Student: The target is a carboxymuconolactone decarboxylase-like domain-containing protein from unclassified Candidatus Rokubacteria.

Target sequence: MTYGPVEGLVLRYAEQLTTRAAVDDALHAELGRHLSDREIVELAATIATANFTNRINGALAIEPER

Starting nanobody, numbered sequentially: EVKLVESGGGLVQPGGSLRLSCAASGSISGFLFIGWYRQTPGKQRDLVADIIAFIITKYGDSVKGRFTISRDNTKNTVYLQMNSLKPEDTAVYYCYGIDYDLREYWGQGTQVTVSS

This is the structural model for those sequences.
Amino acid sequence: MTYGPVEGLVLRYAEQLTTRAAVDDALHAELGRHLSDREIVELAATIATANFTNRINGALAIEPER
Amino acid sequence: EVKLVESGGGLVQPGGSLRLSCAASGSISGFLFIGWYRQTPGKQRDLVADIIAFIITKYGDSVKGRFTISRDNTKNTVYLQMNSLKPEDTAVYYCYGIDYDLREYWGQGTQVTVSS
Repeated sequence: MTYGPVEGLVLRYAEQLTTRAAVDDALHAELGRHLSDREIVELAATIATANFTNRINGALAIEPER
Repeated sequence: EVKLVESGGGLVQPGGSLRLSCAASGSISGFLFIGWYRQTPGKQRDLVADIIAFIITKYGDSVKGRFTISRDNTKNTVYLQMNSLKPEDTAVYYCYGIDYDLREYWGQGTQVTVSS
């Protein structure tokens, strides 16, 4: 499966934010060639919101009824 | 598990229009990517259009200006409005999504045939 160039960069961005809570400067700069600063801020915020929600839901689902 | 189901394919004349729908069994706001790829026999699937992080739209070069992707969050549905259709647009159109855990989801595909 070959993603378009922007989609590939966004996947790497999402992976780094999710696993490290940070993104390499080089990756951020490369994505900036395709997306505006505003779009990148909104992308990062959306990923972070999903990470927050997933962590809360995961924590609550760890305790099934006994 | 979320499922994606396409509808709206069919036979249409050159210059005509079709609207494809992709209904998700869960919230479409859970997708980092949601959109459309297409495949002709013997070729790889090619990007048609997608919505990235709910806010950024991208189109394949061959469809820019003719196709429009949109979404309806209340129906958990993504649409592809295809105008000015050409025989070259003949393909199986697949809805696809990638969620924020980076899991891929694919529909079964819907045939679009553009022919006199």

Tutor: All structures and outcomes here are computed predictions, untested by experiment.

Student: What does E104A do in the binder's CDR3?

Tutor: It leaves predicted affinity about the same, so the starting design remains our reference, the best so far. Glu104 hydrogen-bonds to target Tyr3, which alanine only grazes, while binder Phe54 gains packing against target Thr46. That hydrogen bond seems dispensable.

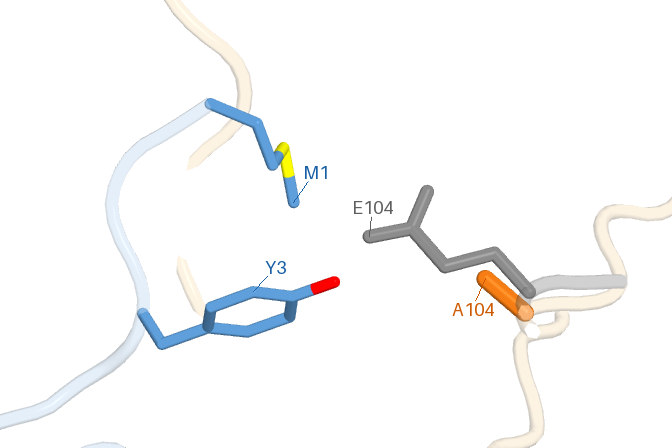
E104A beside target Met1 and Tyr3, with the old side chain gray, the new one orange and target residues blue. These views use one predicted model apiece and draw its polar contacts as dashes; the text follows the consensus of the predictions, so the two can differ.

Student: And D50Y, in CDR2?

Tutor: That makes a much poorer predicted binder, and is dropped. Asp50 lies against target Glu7 despite their shared negative charge. Tyrosine removes the repulsion, but the binder can no longer be placed reliably. Perhaps the ring is too bulky there.

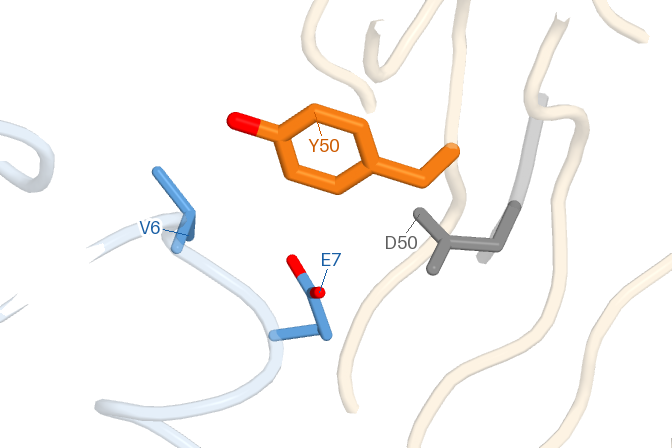
D50Y near target Val6 and Glu7.

Student: What about I55S, in the same loop?

Tutor: It is expected to enhance affinity, and this design becomes the reference. Ile55 simply rests against target Glu42, whereas serine hydrogen-bonds to it through both backbone and side chain. A small hydroxyl group plausibly suits that carboxylate better than a hydrocarbon does. Binder Phe54 also gains packing and a backbone bond to Glu42, and binder Lys58 bonds to the backbone of target His34.

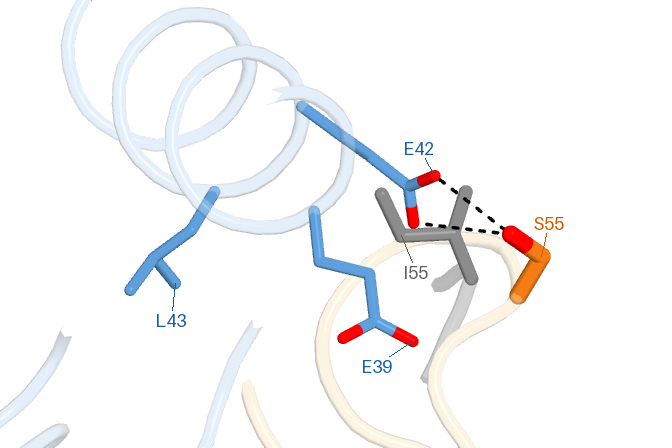
I55S among target Glu39, Glu42 and Leu43.

Student: How do F54L, I56P and I98K fare together?

Tutor: They are expected to reduce affinity sharply, so none is kept. In CDR2, Leu54 loses the phenylalanine's hold on target Glu42 and Ser55 loses its backbone bond there, although Pro56 still meets target Leu35 and Glu39. In CDR3, Lys98 keeps the packing against target Tyr3 and Leu11 and adds a bond to Tyr3. Proline may distort its loop, or lysine's charge may sit badly among nonpolar groups; this step cannot separate them.

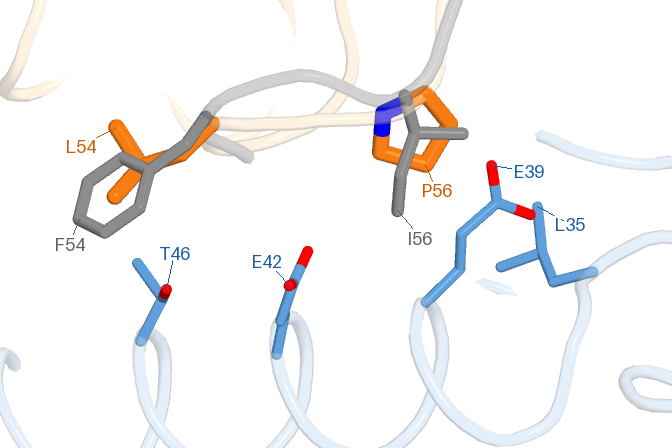
I56P and F54L with target Leu35, Glu39, Glu42 and Thr46.

Student: What comes of F54R, Y96T and E104M?

Tutor: Predicted affinity hardly moves, and the reference stands. Arg54 keeps the backbone bond to target Glu42 and lies against both it and Thr46. In CDR3, Thr96 brushes target Met1 where tyrosine had no stable contact, and Met104 trades the bond to target Tyr3 for packing against Met1 and Tyr3.

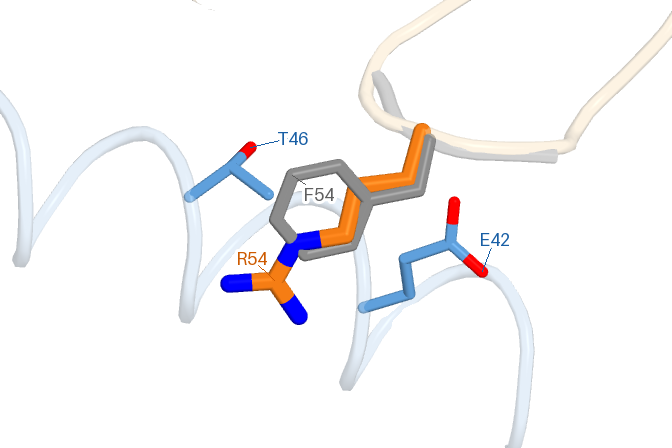
F54R beside target Glu42 and Thr46.

Student: And I52D, A53Y and L102K?

Tutor: The result is a far poorer predicted binder, which is discarded. In the reference, binder Ile52 touches target Val10, binder Ala53 meets target Leu43 and Thr46, and binder Leu102 meets target Glu15. The variant has no trustworthy placement from which to read new contacts. Adding charge and bulk at CDR2's largely nonpolar contacts is a plausible cause, but no single change is isolated.

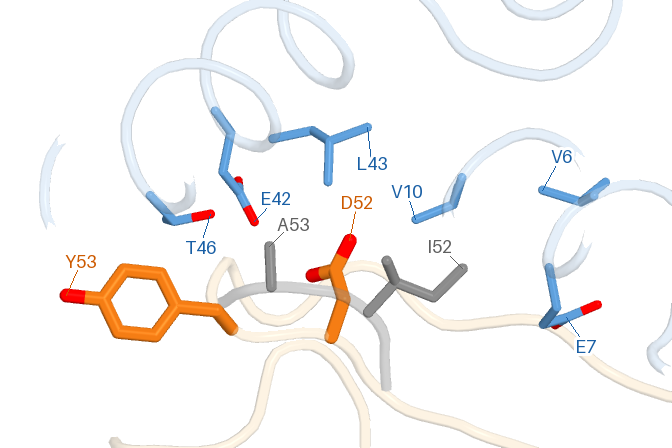
A53Y and I52D, laid onto the earlier design's pose, near target Val10, Leu43 and Thr46.

Student: What does I98V do alone?

Tutor: It gives a better predicted binder and is carried forward. Valine, one carbon shorter, keeps contact with target Leu11 but lets go of Tyr3. In the binder's CDR1, Phe33 now reaches that tyrosine, and Leu32 gains target Ala14 and Ile47. The benefit may come from these neighbors settling differently.

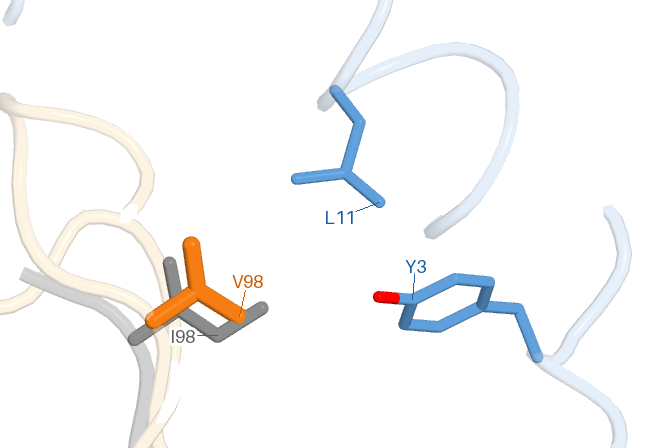
I98V next to target Tyr3 and Leu11.

Student: How about F33Y, S55D and Y100N?

Tutor: Together they are expected to reduce affinity greatly, and the reference is unchanged. Tyr33 keeps target Glu7 and gains Val10, but loses Tyr3 and Leu11. Asp55 retains the backbone bond to target Glu42 while putting a like charge beside it. In CDR3, Tyr100 bonds to target Thr46 and covers Thr46, Ile47 and Ala50, whereas asparagine reaches only Ala50. Any of these could contribute.

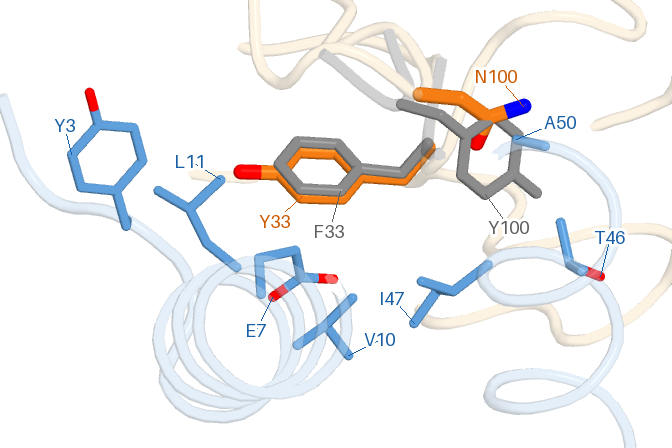
F33Y and Y100N with target Tyr3, Glu7, Val10, Leu11, Thr46, Ile47 and Ala50.

Student: What happens with F54V?

Tutor: It is an equally good predicted binder, or nearly so, and Phe54 stays. Valine gives up target Thr46 but preserves the packing and backbone bond at Glu42, suggesting the ring is not essential.

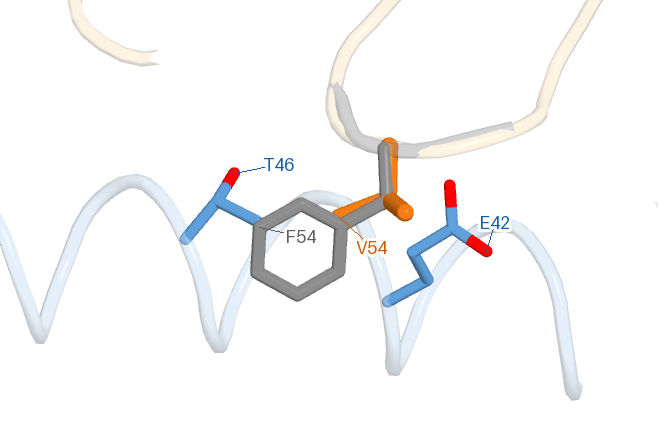
F54V alongside target Glu42 and Thr46.

Student: And F54L with Y100F and L102F?

Tutor: Expected affinity is similar, so these are not adopted. Leu54 keeps the contacts with target Glu42 and Thr46. Phe100 loses the hydrogen bond to target Thr46 yet still covers Thr46, Ile47 and Ala50, hinting that the ring matters more than the hydroxyl. Phe102 adds target Ala14 to leucine's contact with Glu15.

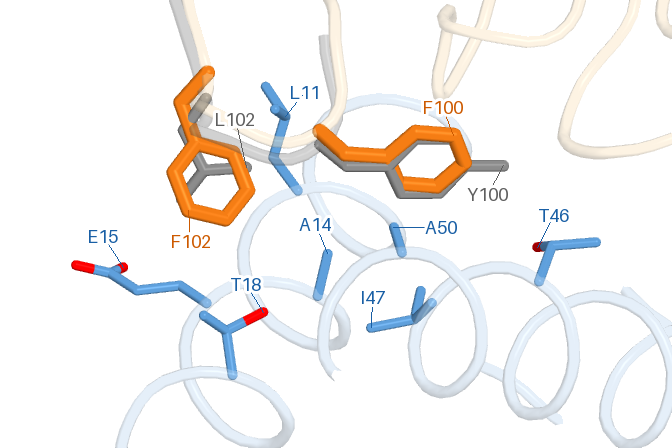
Y100F and L102F near target Ala14, Glu15, Thr46, Ile47 and Ala50.

Student: What is the effect of V98W?

Tutor: Predicted binding stays about level, and valine remains. Tryptophan touches target Tyr3 as well as Leu11, but binder framework residues Tyr37, Gln44 and Arg45 lose contacts with target Met1 and Thr2. Gains and losses may cancel. Since a large ring is tolerated, small size alone cannot explain valine's earlier advantage.

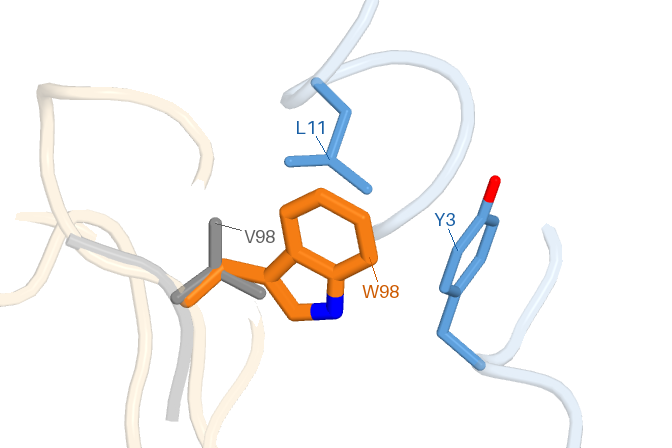
V98W beside target Tyr3 and Leu11.

Student: How does the step with F33M, L102F and E104D turn out?

Tutor: It makes little difference to expected affinity, so the reference holds. Met33 keeps target Glu7 and Leu11 and swaps Tyr3 for Val10. Phe102 spreads from target Glu15 onto Ala14 and Thr18, while the shorter Asp104 loses the bond to target Tyr3 and scarcely reaches it.

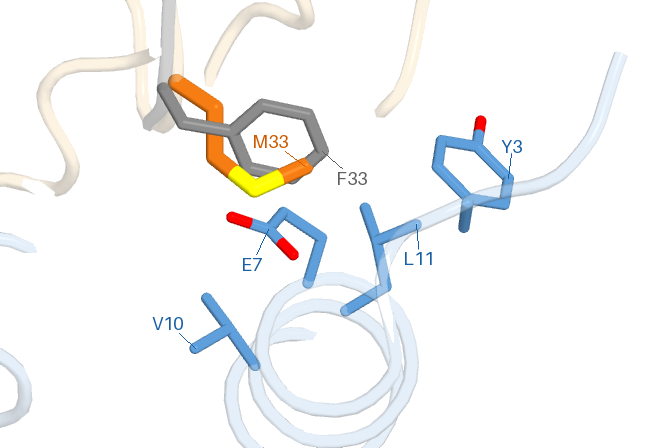
F33M among target Tyr3, Glu7, Val10 and Leu11.

Student: And F54H?

Tutor: It is neither a clearly better nor a poorer predicted binder, and is set aside. Histidine keeps target Thr46 but loses Glu42, and binder Ser55 loses its backbone bond to that glutamate too. Those backbone bonds therefore seem not to be decisive.

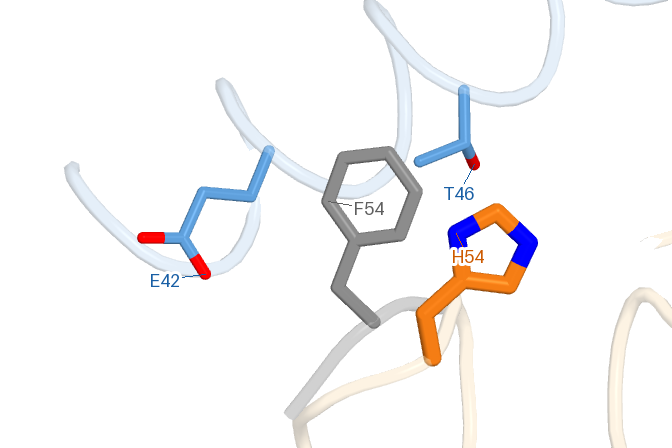
F54H near target Glu42 and Thr46.

Student: What do I28L, L102Y and E104I do?

Tutor: They are expected to enhance affinity, and all enter the reference. Position 28, in CDR1, has no stable target contact before or after. Where Leu102 meets only target Glu15, Tyr102 lies against target Leu11 and Ala14 and hydrogen-bonds to the backbone of Ala14 and Glu15. Ile104 exchanges the bond to target Tyr3 for nonpolar contact with Met1. Binder Tyr37 gains a bond to target Thr2's backbone, though binder Leu32 and Arg45 lose contacts. Tyr102's pairing of ring and hydroxyl is a tempting explanation, but the credit belongs to the set.

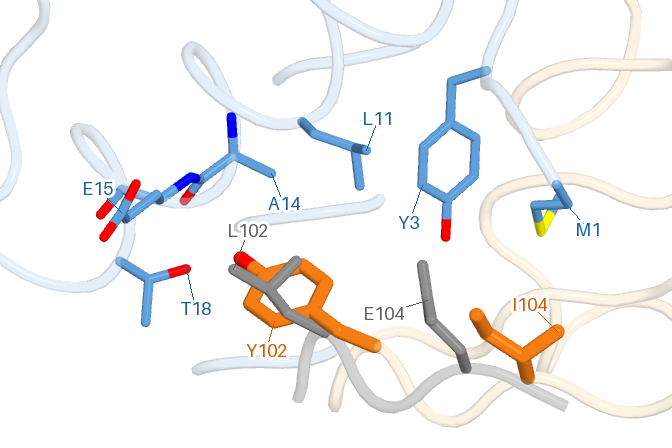
L102Y and E104I with target Met1, Tyr3, Leu11, Ala14 and Glu15.

Student: What about Y100R?

Tutor: That yields a poorer predicted binder, so Tyr100 stays. Arginine still touches target Thr46 and Ala50 and bonds to Thr46's backbone, but misses Ile47. Binder Tyr102 also loses its bonds to the target backbone. A flexible, charged chain probably covers this mostly nonpolar patch less well than a ring.

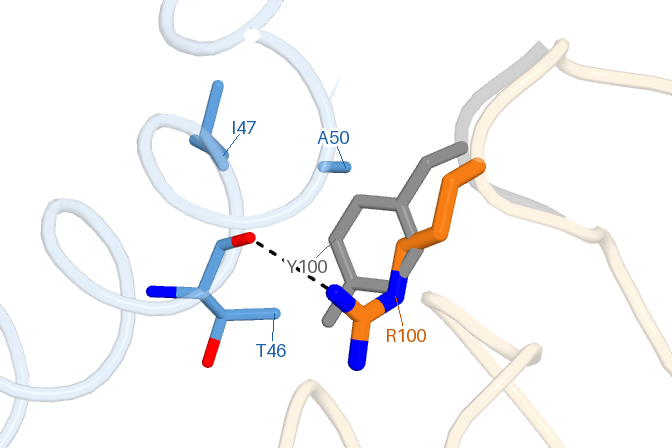
Y100R against target Thr46, Ile47 and Ala50.

Student: And Y100D?

Tutor: This change is expected to reduce affinity by a wide margin, and is rejected. Aspartate reaches only target Ala50, abandoning Thr46 and Ile47. Binder Phe54 and Tyr102 also lose bonds to target Glu42 and Ala14, respectively. As with asparagine earlier, a short polar side chain seems unable to span the patch.

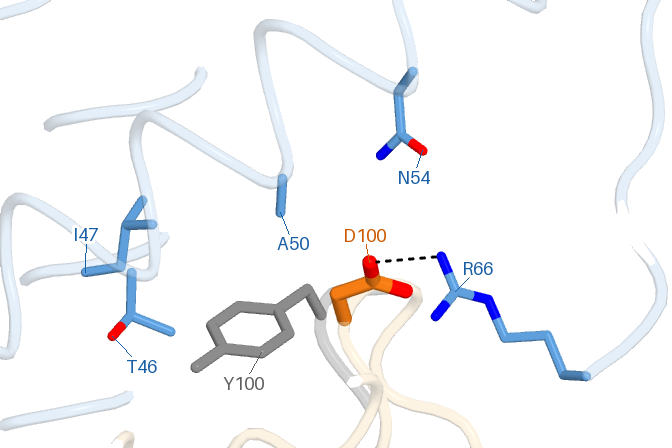
Y100D with target Thr46, Ile47, Ala50, Asn54 and Arg66.

Student: Which design comes out best overall?

Tutor: The one carrying I28L, I55S, I98V, L102Y and E104I. It is a far better predicted binder than the start, with a confidently modelled interface.

Its sequence: EVKLVESGGGLVQPGGSLRLSCAASGSLSGFLFIGWYRQTPGKQRDLVADIIAFSITKYGDSVKGRFTISRDNTKNTVYLQMNSLKPEDTAVYYCYGVDYDYRIYWGQGTQVTVSS

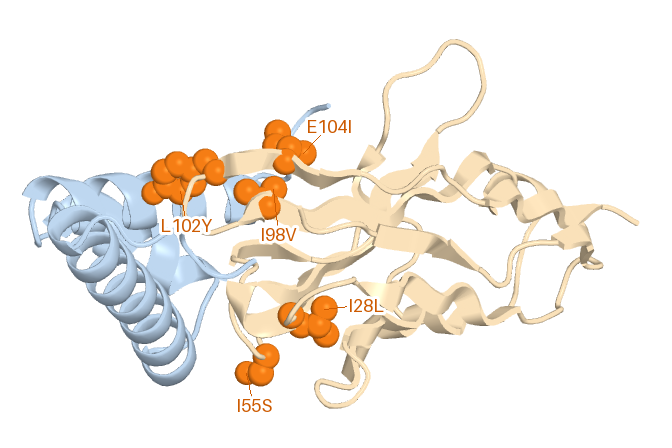
The whole final complex, with the target pale blue, the binder pale orange and side chains that differ from the start as orange spheres.

Student: So what does this target want from a binder?

Tutor: The predictions favor an aromatic ring at binder position 100, covering target Thr46, Ile47 and Ala50, and a small, neutral hydrogen-bonding residue at 55, facing target Glu42. Valine is preferred to isoleucine at binder position 98, near target Tyr3 and Leu11, though tryptophan does about as well. Binder Tyr102 by target Ala14 and Glu15, and binder Ile104 on target Met1, are favored as a group with I28L.

The best design also retains hydrophobic binder residues Phe33 and Ile52 around target Val10, Ala53 against target Leu43, and Ile56 against target Leu35. Binder position 54 accepts varied side chains.

In the binder, the predictions argue against tyrosine at 50 and against arginine or aspartate at 100. Less certainly, because they appear only in combinations, they discourage aspartate at 52 or 55, bulk at 53, proline at 56 and lysine at 98.